# Editing a nanobody against a Psychrobacter NifB/NifX family protein

The target was a NifB/NifX family molybdenum-iron cluster-binding protein from Psychrobacter, or possibly one domain of it, and the binder was a nanobody of 121 residues. All structures and binding outcomes here are computed predictions, not measurements.

Target sequence: MKIAITSQNKKHITAHAGKCRKFWLFDIVDNELVSKELIELPKEASIRASGQMPDELQGIDKFITSGMGDGMKRRLLSVNIDCEITEMVLVEDWLANHLN

Starting nanobody: QVQLVESGGGSVQAGGSLRLSCAASGVISGLDAMGWFRQAPGKQREFVAAIDLEGGGTYYADSVKGRFTITRDNAKNTMYLQMDSLKPEDTAVYYCNAYRVDRSNEVYDYWGQGTQVTVSS

Numbering runs sequentially along each chain rather than following an antibody scheme.

The starting design sat across a lysine-rich target loop and the neighbouring strands. From the binder's CDR1, D32 formed a salt bridge with target K10. In CDR2, D52 and Y59 rested on target N9, and E54 paired with target R21 and K22. Framework F47 lay against target H12 and M88. CDR3 stretched from the target's N9, K10 and K11 to its strand residues W24, K36, E37 and L38.

Each trial edited the parent sequence, meaning the best design up to that point, and was compared with it.

## Trial 1: Y59→I and N97→S

Y59 packed against target N9, T14 and M88, while N97 in CDR3 only grazed target K11. The predicted verdict on this pair was that binding worsened, and the parent sequence stayed.

The variant had no reliable pose. Isoleucine may not have covered the surface that the flat tyrosine ring did, but this trial could not separate the edits.

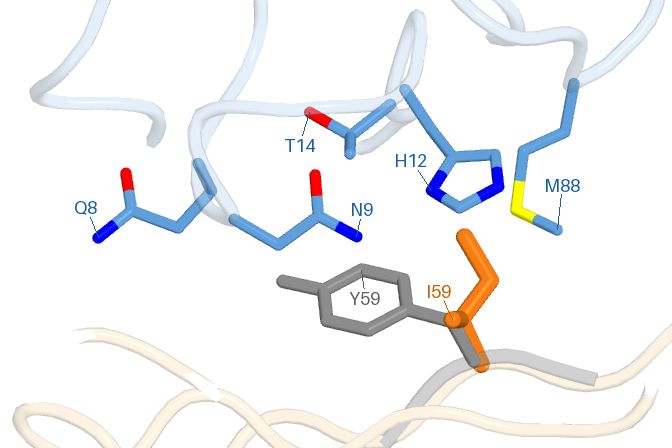
Y59→I laid onto the parent's pose near target N9, T14 and M88, with the old side chain gray, the new one orange and target residues blue. Throughout, dashed lines are the polar contacts of just the one model drawn; the text follows the consensus of the predictions, so the two can differ.

## Trial 2: V101→Y and N105→G

V101 nestled among target K10, W24 and L38. N105 touched target W24 and E37 and hydrogen-bonded to the backbone of K36 and L38. Introducing both edits brought a decline in predicted binding, so neither was kept.

No dependable pose emerged. Tyrosine may have crowded a valine-sized space, and glycine left no side chain to meet the target's strand.

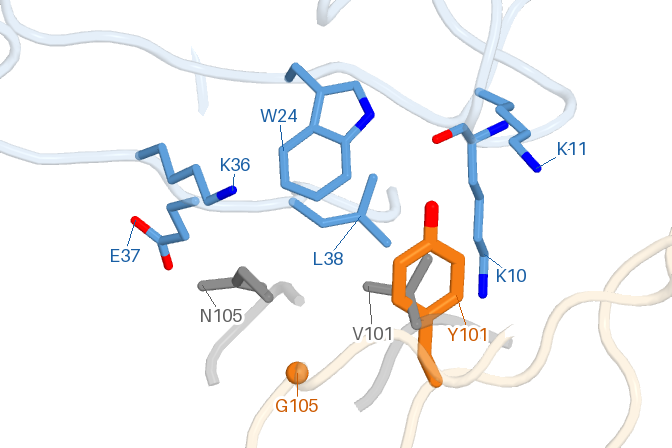
V101→Y and N105→G laid onto the parent's pose beside target K10, W24, K36, E37 and L38.

## Trial 3: G55→D

G55, in CDR2, had no lasting contact with the target. With the edit logged, predicted affinity improved, and this variant became the parent sequence.

D55 just reached target Q8, while binder D52 lost its packing on target N9. A carboxylate can accept a hydrogen bond from glutamine's amide, although the faint contact seen here explained little by itself.

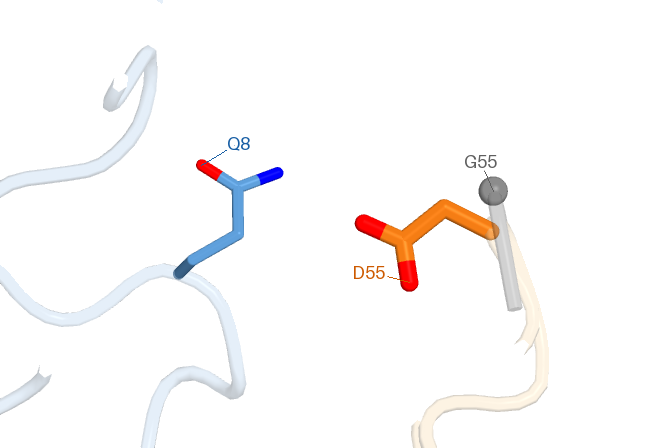
G55→D beside target Q8.

## Trial 4: Y99→S

Y99, in CDR3, hydrogen-bonded to the backbone of target N9 and leaned on K11. Should the binder carry serine here, the prediction ran, its affinity would fall sharply. The edit was dropped.

The variant could not be placed with confidence. Serine has a hydroxyl too, but is probably too short to reach that backbone and has no ring to lay against the lysine.

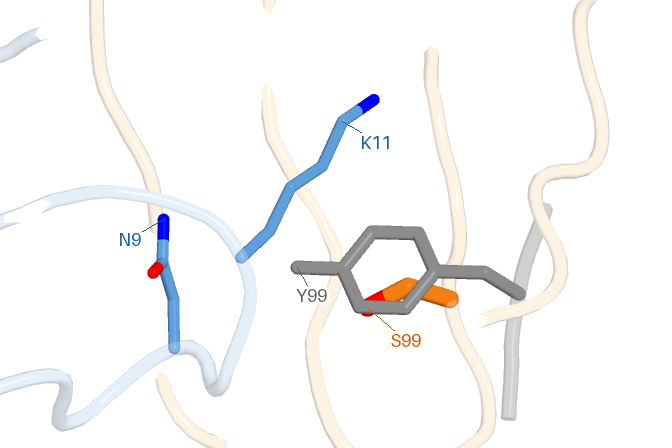
Y99→S near target N9 and K11.

## Trial 5: D32→P and Y59→W

D32 packed on target K10 and paired with its charge, and Y59 covered target N9, T14 and M88. Together the edits were a large predicted loss for binding and were discarded.

The pose was uncertain. Proline removed the charge and could have bent CDR1, while tryptophan may have been too bulky.

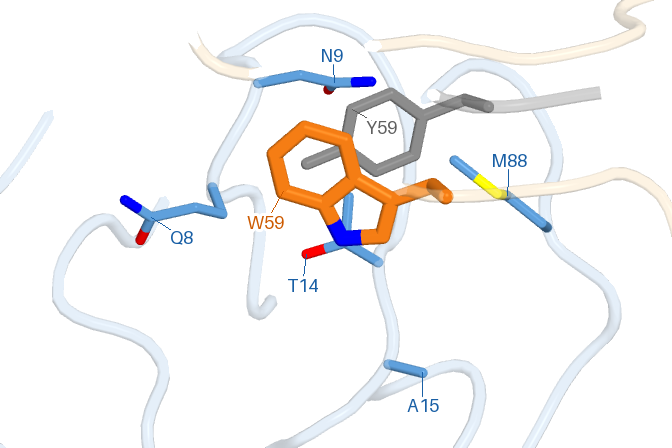
Y59→W among target Q8, N9, T14, A15 and M88.

## Trial 6: Y59→N and D109→R

Y59 still lay on target N9, T14 and M88, and D109 in CDR3 formed a salt bridge with target K11. The computed verdict was much worse binding, leaving the parent sequence unchanged.

Again no trustworthy pose appeared. Arginine would put a positive charge beside a lysine, and asparagine offers little packing surface. Either could have been responsible.

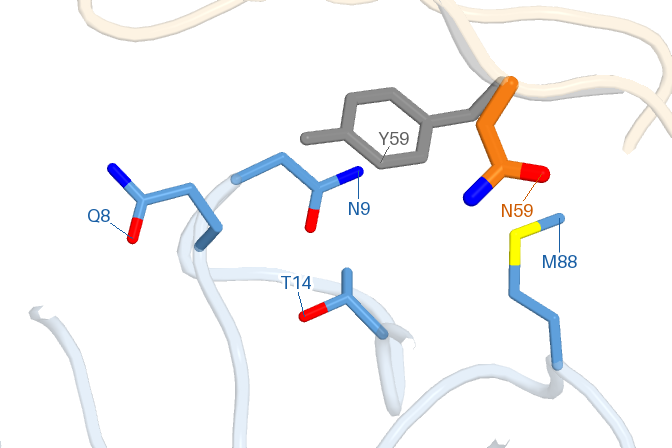
Y59→N laid onto the parent's pose near target Q8, N9, T14 and M88.

## Trial 7: N105→L

In this parent, N105 touched target W24 and E37 and hydrogen-bonded to the backbone of L38. Introducing leucine gave no real shift in predicted binding, and asparagine stayed.

L105 packed on target W24, K36 and E37, with a backbone hydrogen bond to K36. However, the bond to target L38 went, as did binder V101's packing there. The gains and losses may have cancelled.

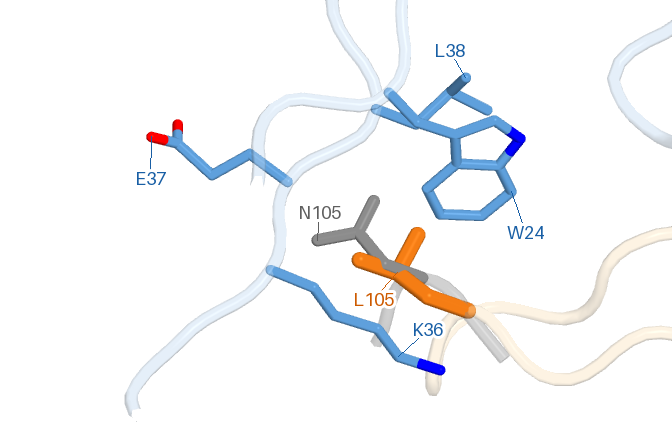
N105→L beside target W24, K36, E37 and L38.

## Trial 8: N105→Y and Y108→I

N105 lay on target W24 and E37 and bonded to the L38 backbone, whereas Y108 made no consistent contact. Predicted affinity improved greatly, and both edits entered the parent sequence.

Y105 spread across target W24, K36, E37 and L38 and made a backbone hydrogen bond to K36. Binder N97 gained a hydrogen bond to target K11, while I108 stayed clear of the target. A ring plausibly suited this broad strand surface, but an indirect effect of I108 on CDR3 could not be excluded.

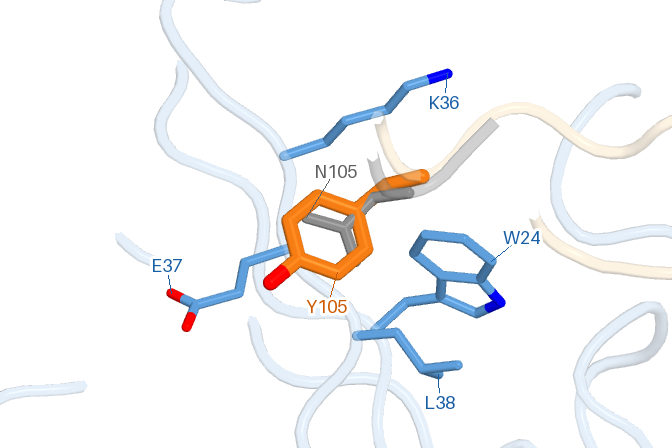
N105→Y beside target W24, K36, E37 and L38.

## Trial 9: D55→G

By now D55 was hydrogen-bonded to target Q8. Should the binder return to glycine, its affinity was expected to fall, so aspartate was retained.

G55 made no stable contact, although binder D52 recovered its packing on target N9. This mirrored trial 3 and suggested that reaching Q8 was worth more than that packing.

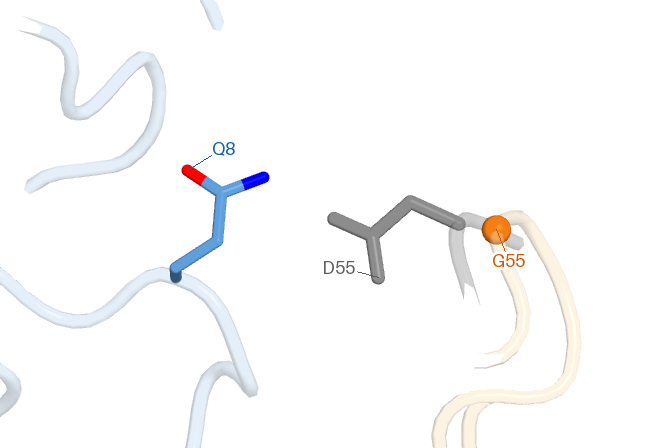
D55→G near target Q8.

## Trial 10: D32→G

D32 held target K10 through both packing and a salt bridge. The edit was a large loss for modelled binding and was not kept.

No convincing pose remained. With nothing else edited, the result pointed to D32 as an anchor, probably through its charge, though glycine may also have loosened the loop.

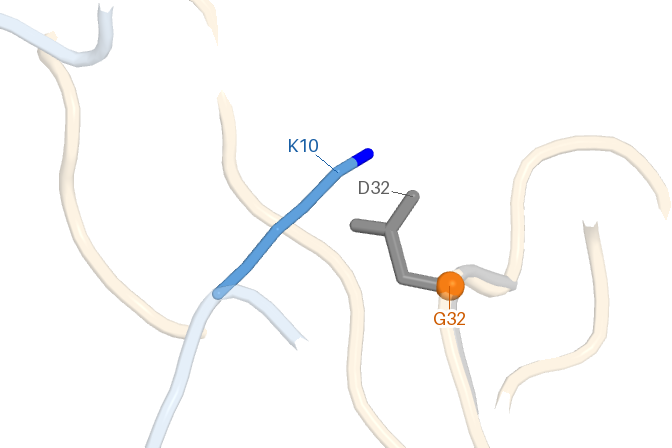
D32→G near target K10.

## Trial 11: A33→G and V107→I

A33 in CDR1 had no persistent contact, and V107 in CDR3 merely brushed target K10, K11, W24 and E92. The predicted verdict was improved binding, and both edits were carried forward.

I107 packed against target K11, W24 and the helix residue E92, while G33 stayed out of contact. Binder F37 gained packing on target L90, and D52 on target N9. Less favourably, binder N97 lost its bond to target K11, and D109 came near the like charge of target E92. Isoleucine's extra carbon probably filled a gap, though G33 may have helped the binder settle.

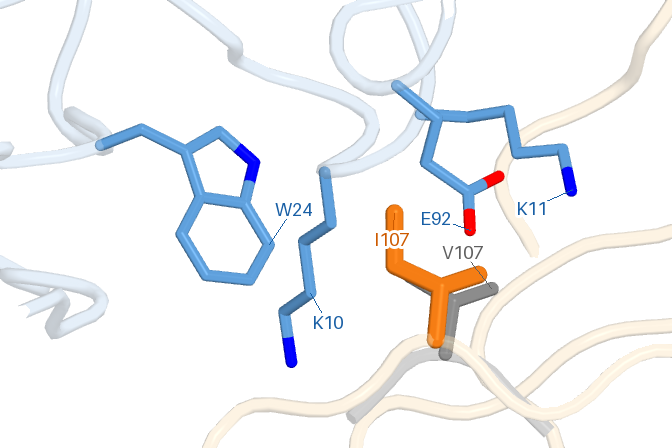
V107→I among target K10, K11, W24 and E92.

## Trial 12: D32→Y and Y105→W

D32 paired with target K10, and Y105 covered target W24, K36, E37 and L38. Introducing these edits produced a steep decline in predicted binding, and the parent sequence stood.

Y32 still packed on K10 but could not form the salt bridge. W105 packed on W24, E37 and L38, with a backbone hydrogen bond to K36. Binder N97 regained its bond to target K11, but the binder's E54, D55 and V101 lost hold of target R21, Q8 and L38, respectively. Removing the charge at 32 was a likely cause, given trial 10, so tryptophan's own effect remained unclear.

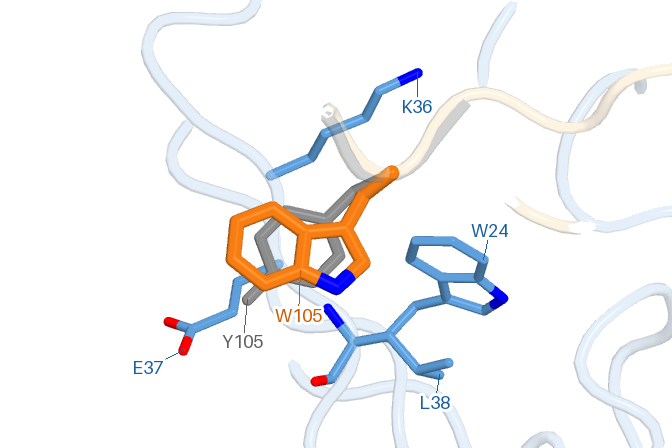
Y105→W beside target W24, K36, E37 and L38.

## Trial 13: Y99→F and V101→K

Y99 bonded to the target's N9 backbone and packed on K11, while V101 sat among target K10, W24 and L38. Computed affinity worsened greatly, and both edits were dropped.

The variant lacked a credible pose. Phenylalanine lacks tyrosine's hydroxyl, and lysine would bring a positive charge to a largely nonpolar spot beside target K10. Their separate costs were unknown.

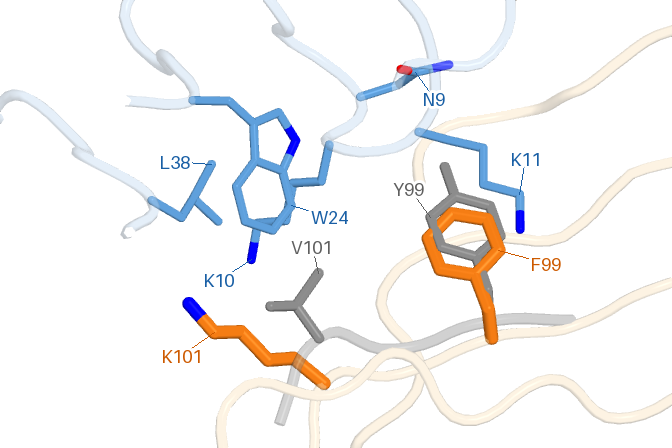
V101→K and Y99→F laid onto the parent's pose near target N9, K10, K11, W24 and L38.

## Trial 14: Y105→F and D109→Y

Y105 spanned target W24, K36, E37 and L38. D109 paired with target K11 but sat close to the negative E92. Should the binder carry both edits, its affinity was predicted to fall, and neither was adopted.

F105 kept tyrosine's packing partners. Y109 packed on K11 and E92 and hydrogen-bonded to E92, but the salt bridge vanished, along with binder I107's packing on K11. This suggested, without isolating it, that the charge pair mattered more than relieving the repulsion.

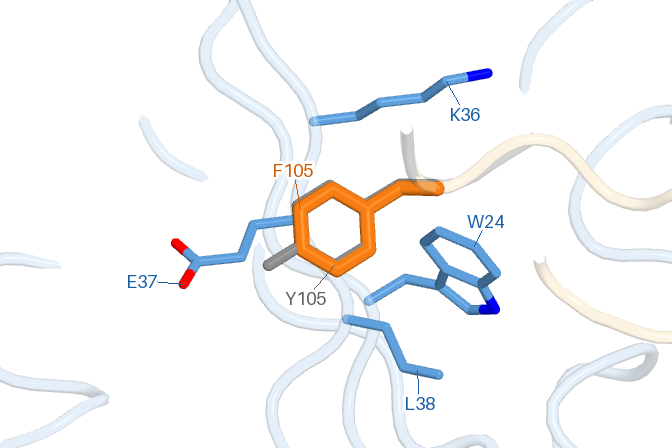
Y105→F beside target W24, K36, E37 and L38.

## Trial 15: N97→S

N97 made only glancing contact with target K11. The edit was essentially binding-neutral in the prediction, and asparagine remained.

S97 had no regular contact, so little seemed to depend on this side chain. That made Y59→I the likelier cause of the decline in trial 1, although the parent sequence had since changed.

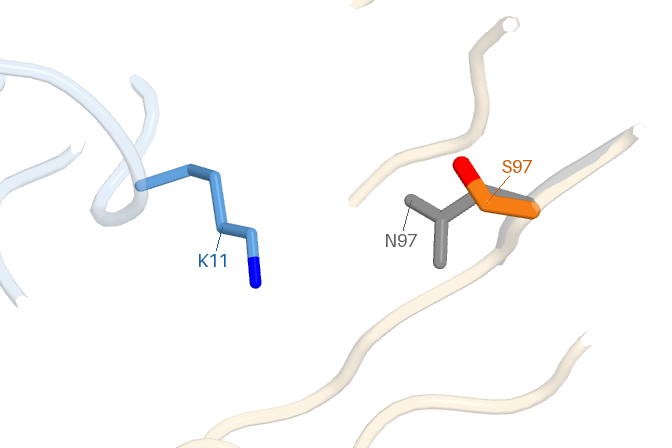
N97→S near target K11.

## Trial 16: Y105→N and I107→V

Y105 lay across target W24, K36, E37 and L38, and I107 against target K11, W24 and E92. The modelled verdict on restoring the starting residues was worse binding, so the parent sequence was kept.

N105 touched W24 and E37 and bonded to the L38 backbone, while V107 packed only on W24. The shrunken contact surface probably explained the decline, though the share of each edit was unresolved.

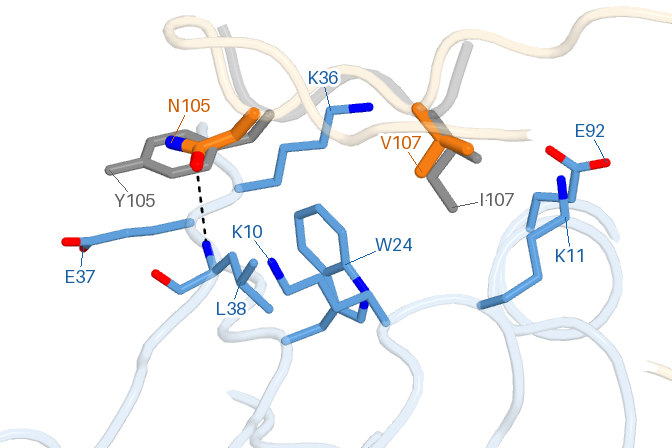
Y105→N and I107→V among target K10, K11, W24, K36, E37, L38 and E92.

## Trial 17: D55→Y and Y105→S

D55 hydrogen-bonded to target Q8, and Y105 packed along target W24, K36, E37 and L38. Introducing the pair gave a large decline in expected binding, and it was set aside.

Y55 bonded to target R21 instead, while binder E54 lost its salt bridge to that arginine and D52 its packing on target N9. S105 made the same limited contacts as asparagine had. Disruption of CDR2 and reduced strand coverage may both have contributed.

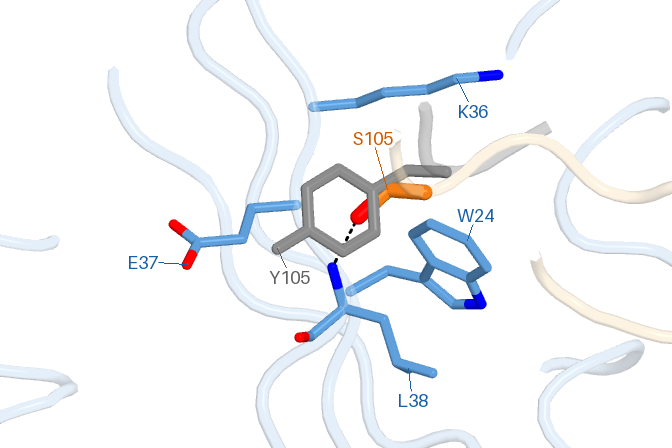
Y105→S beside target W24, K36, E37 and L38.

## Trial 18: Y105→H

Y105 again rested on target W24, K36, E37 and L38. With histidine in its place, predicted affinity was roughly maintained, and tyrosine stayed.

H105 packed on W24, E37 and L38 and hydrogen-bonded to the L38 backbone, perhaps offsetting the lost packing on K36. A smaller, polar ring appeared to serve about as well.

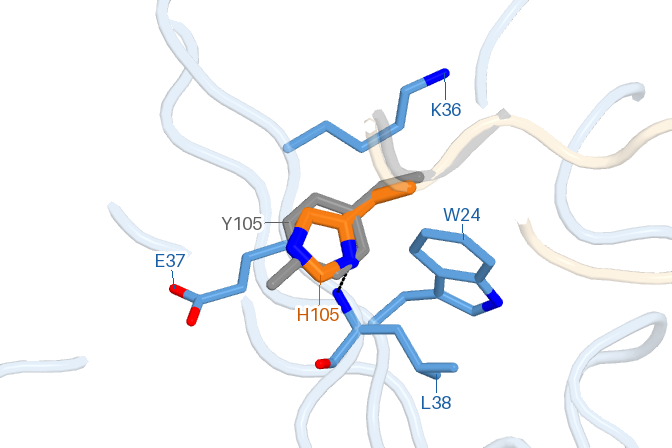
Y105→H beside target W24, K36, E37 and L38.

## The final design

The best design came from trial 11 and carried A33→G, G55→D, N105→Y, V107→I and Y108→I. Its predicted binding was far better than the starting design's, with a confidently modelled interface.

Final nanobody: QVQLVESGGGSVQAGGSLRLSCAASGVISGLDGMGWFRQAPGKQREFVAAIDLEDGGTYYADSVKGRFTITRDNAKNTMYLQMDSLKPEDTAVYYCNAYRVDRSYEIIDYWGQGTQVTVSS

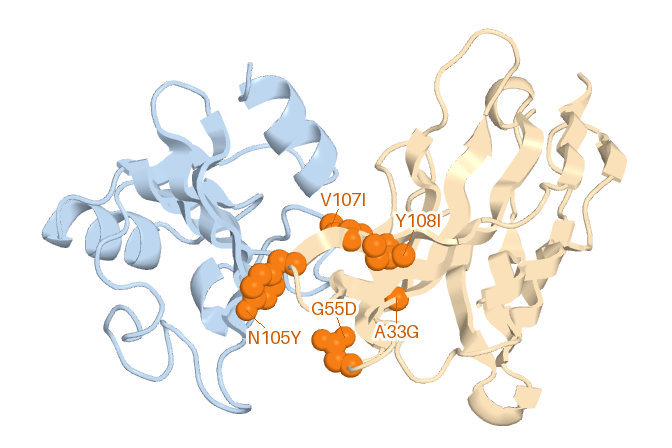
The whole final complex, with the target pale blue, the binder pale orange and side chains that differ from the start shown as orange spheres.

## What this target wants from a binder

The predictions favoured acidic and polar partners for the target's Q8 to K11 loop. Single edits supported binder D32 against target K10, D55 against Q8, and Y99 against N9 and K11. Paired edits pointed, less firmly, to keeping binder D109 opposite target K11 and Y59 over target N9, T14 and M88.

Around target W24, the predictions favoured close packing: a compact nonpolar residue at binder 101, tyrosine or histidine at 105, and isoleucine at 107, although most of this evidence came from paired edits. Position 97 tolerated serine. Binder F37, F47, D52, E54 and E106 also contacted the target but were never edited.

The changes to avoid, on these predictions, were removing the acids that faced the target's lysines, placing positive charges beside those lysines, and shortening Y99. Replacements for Y59 or V101 also fared poorly, though always alongside another edit.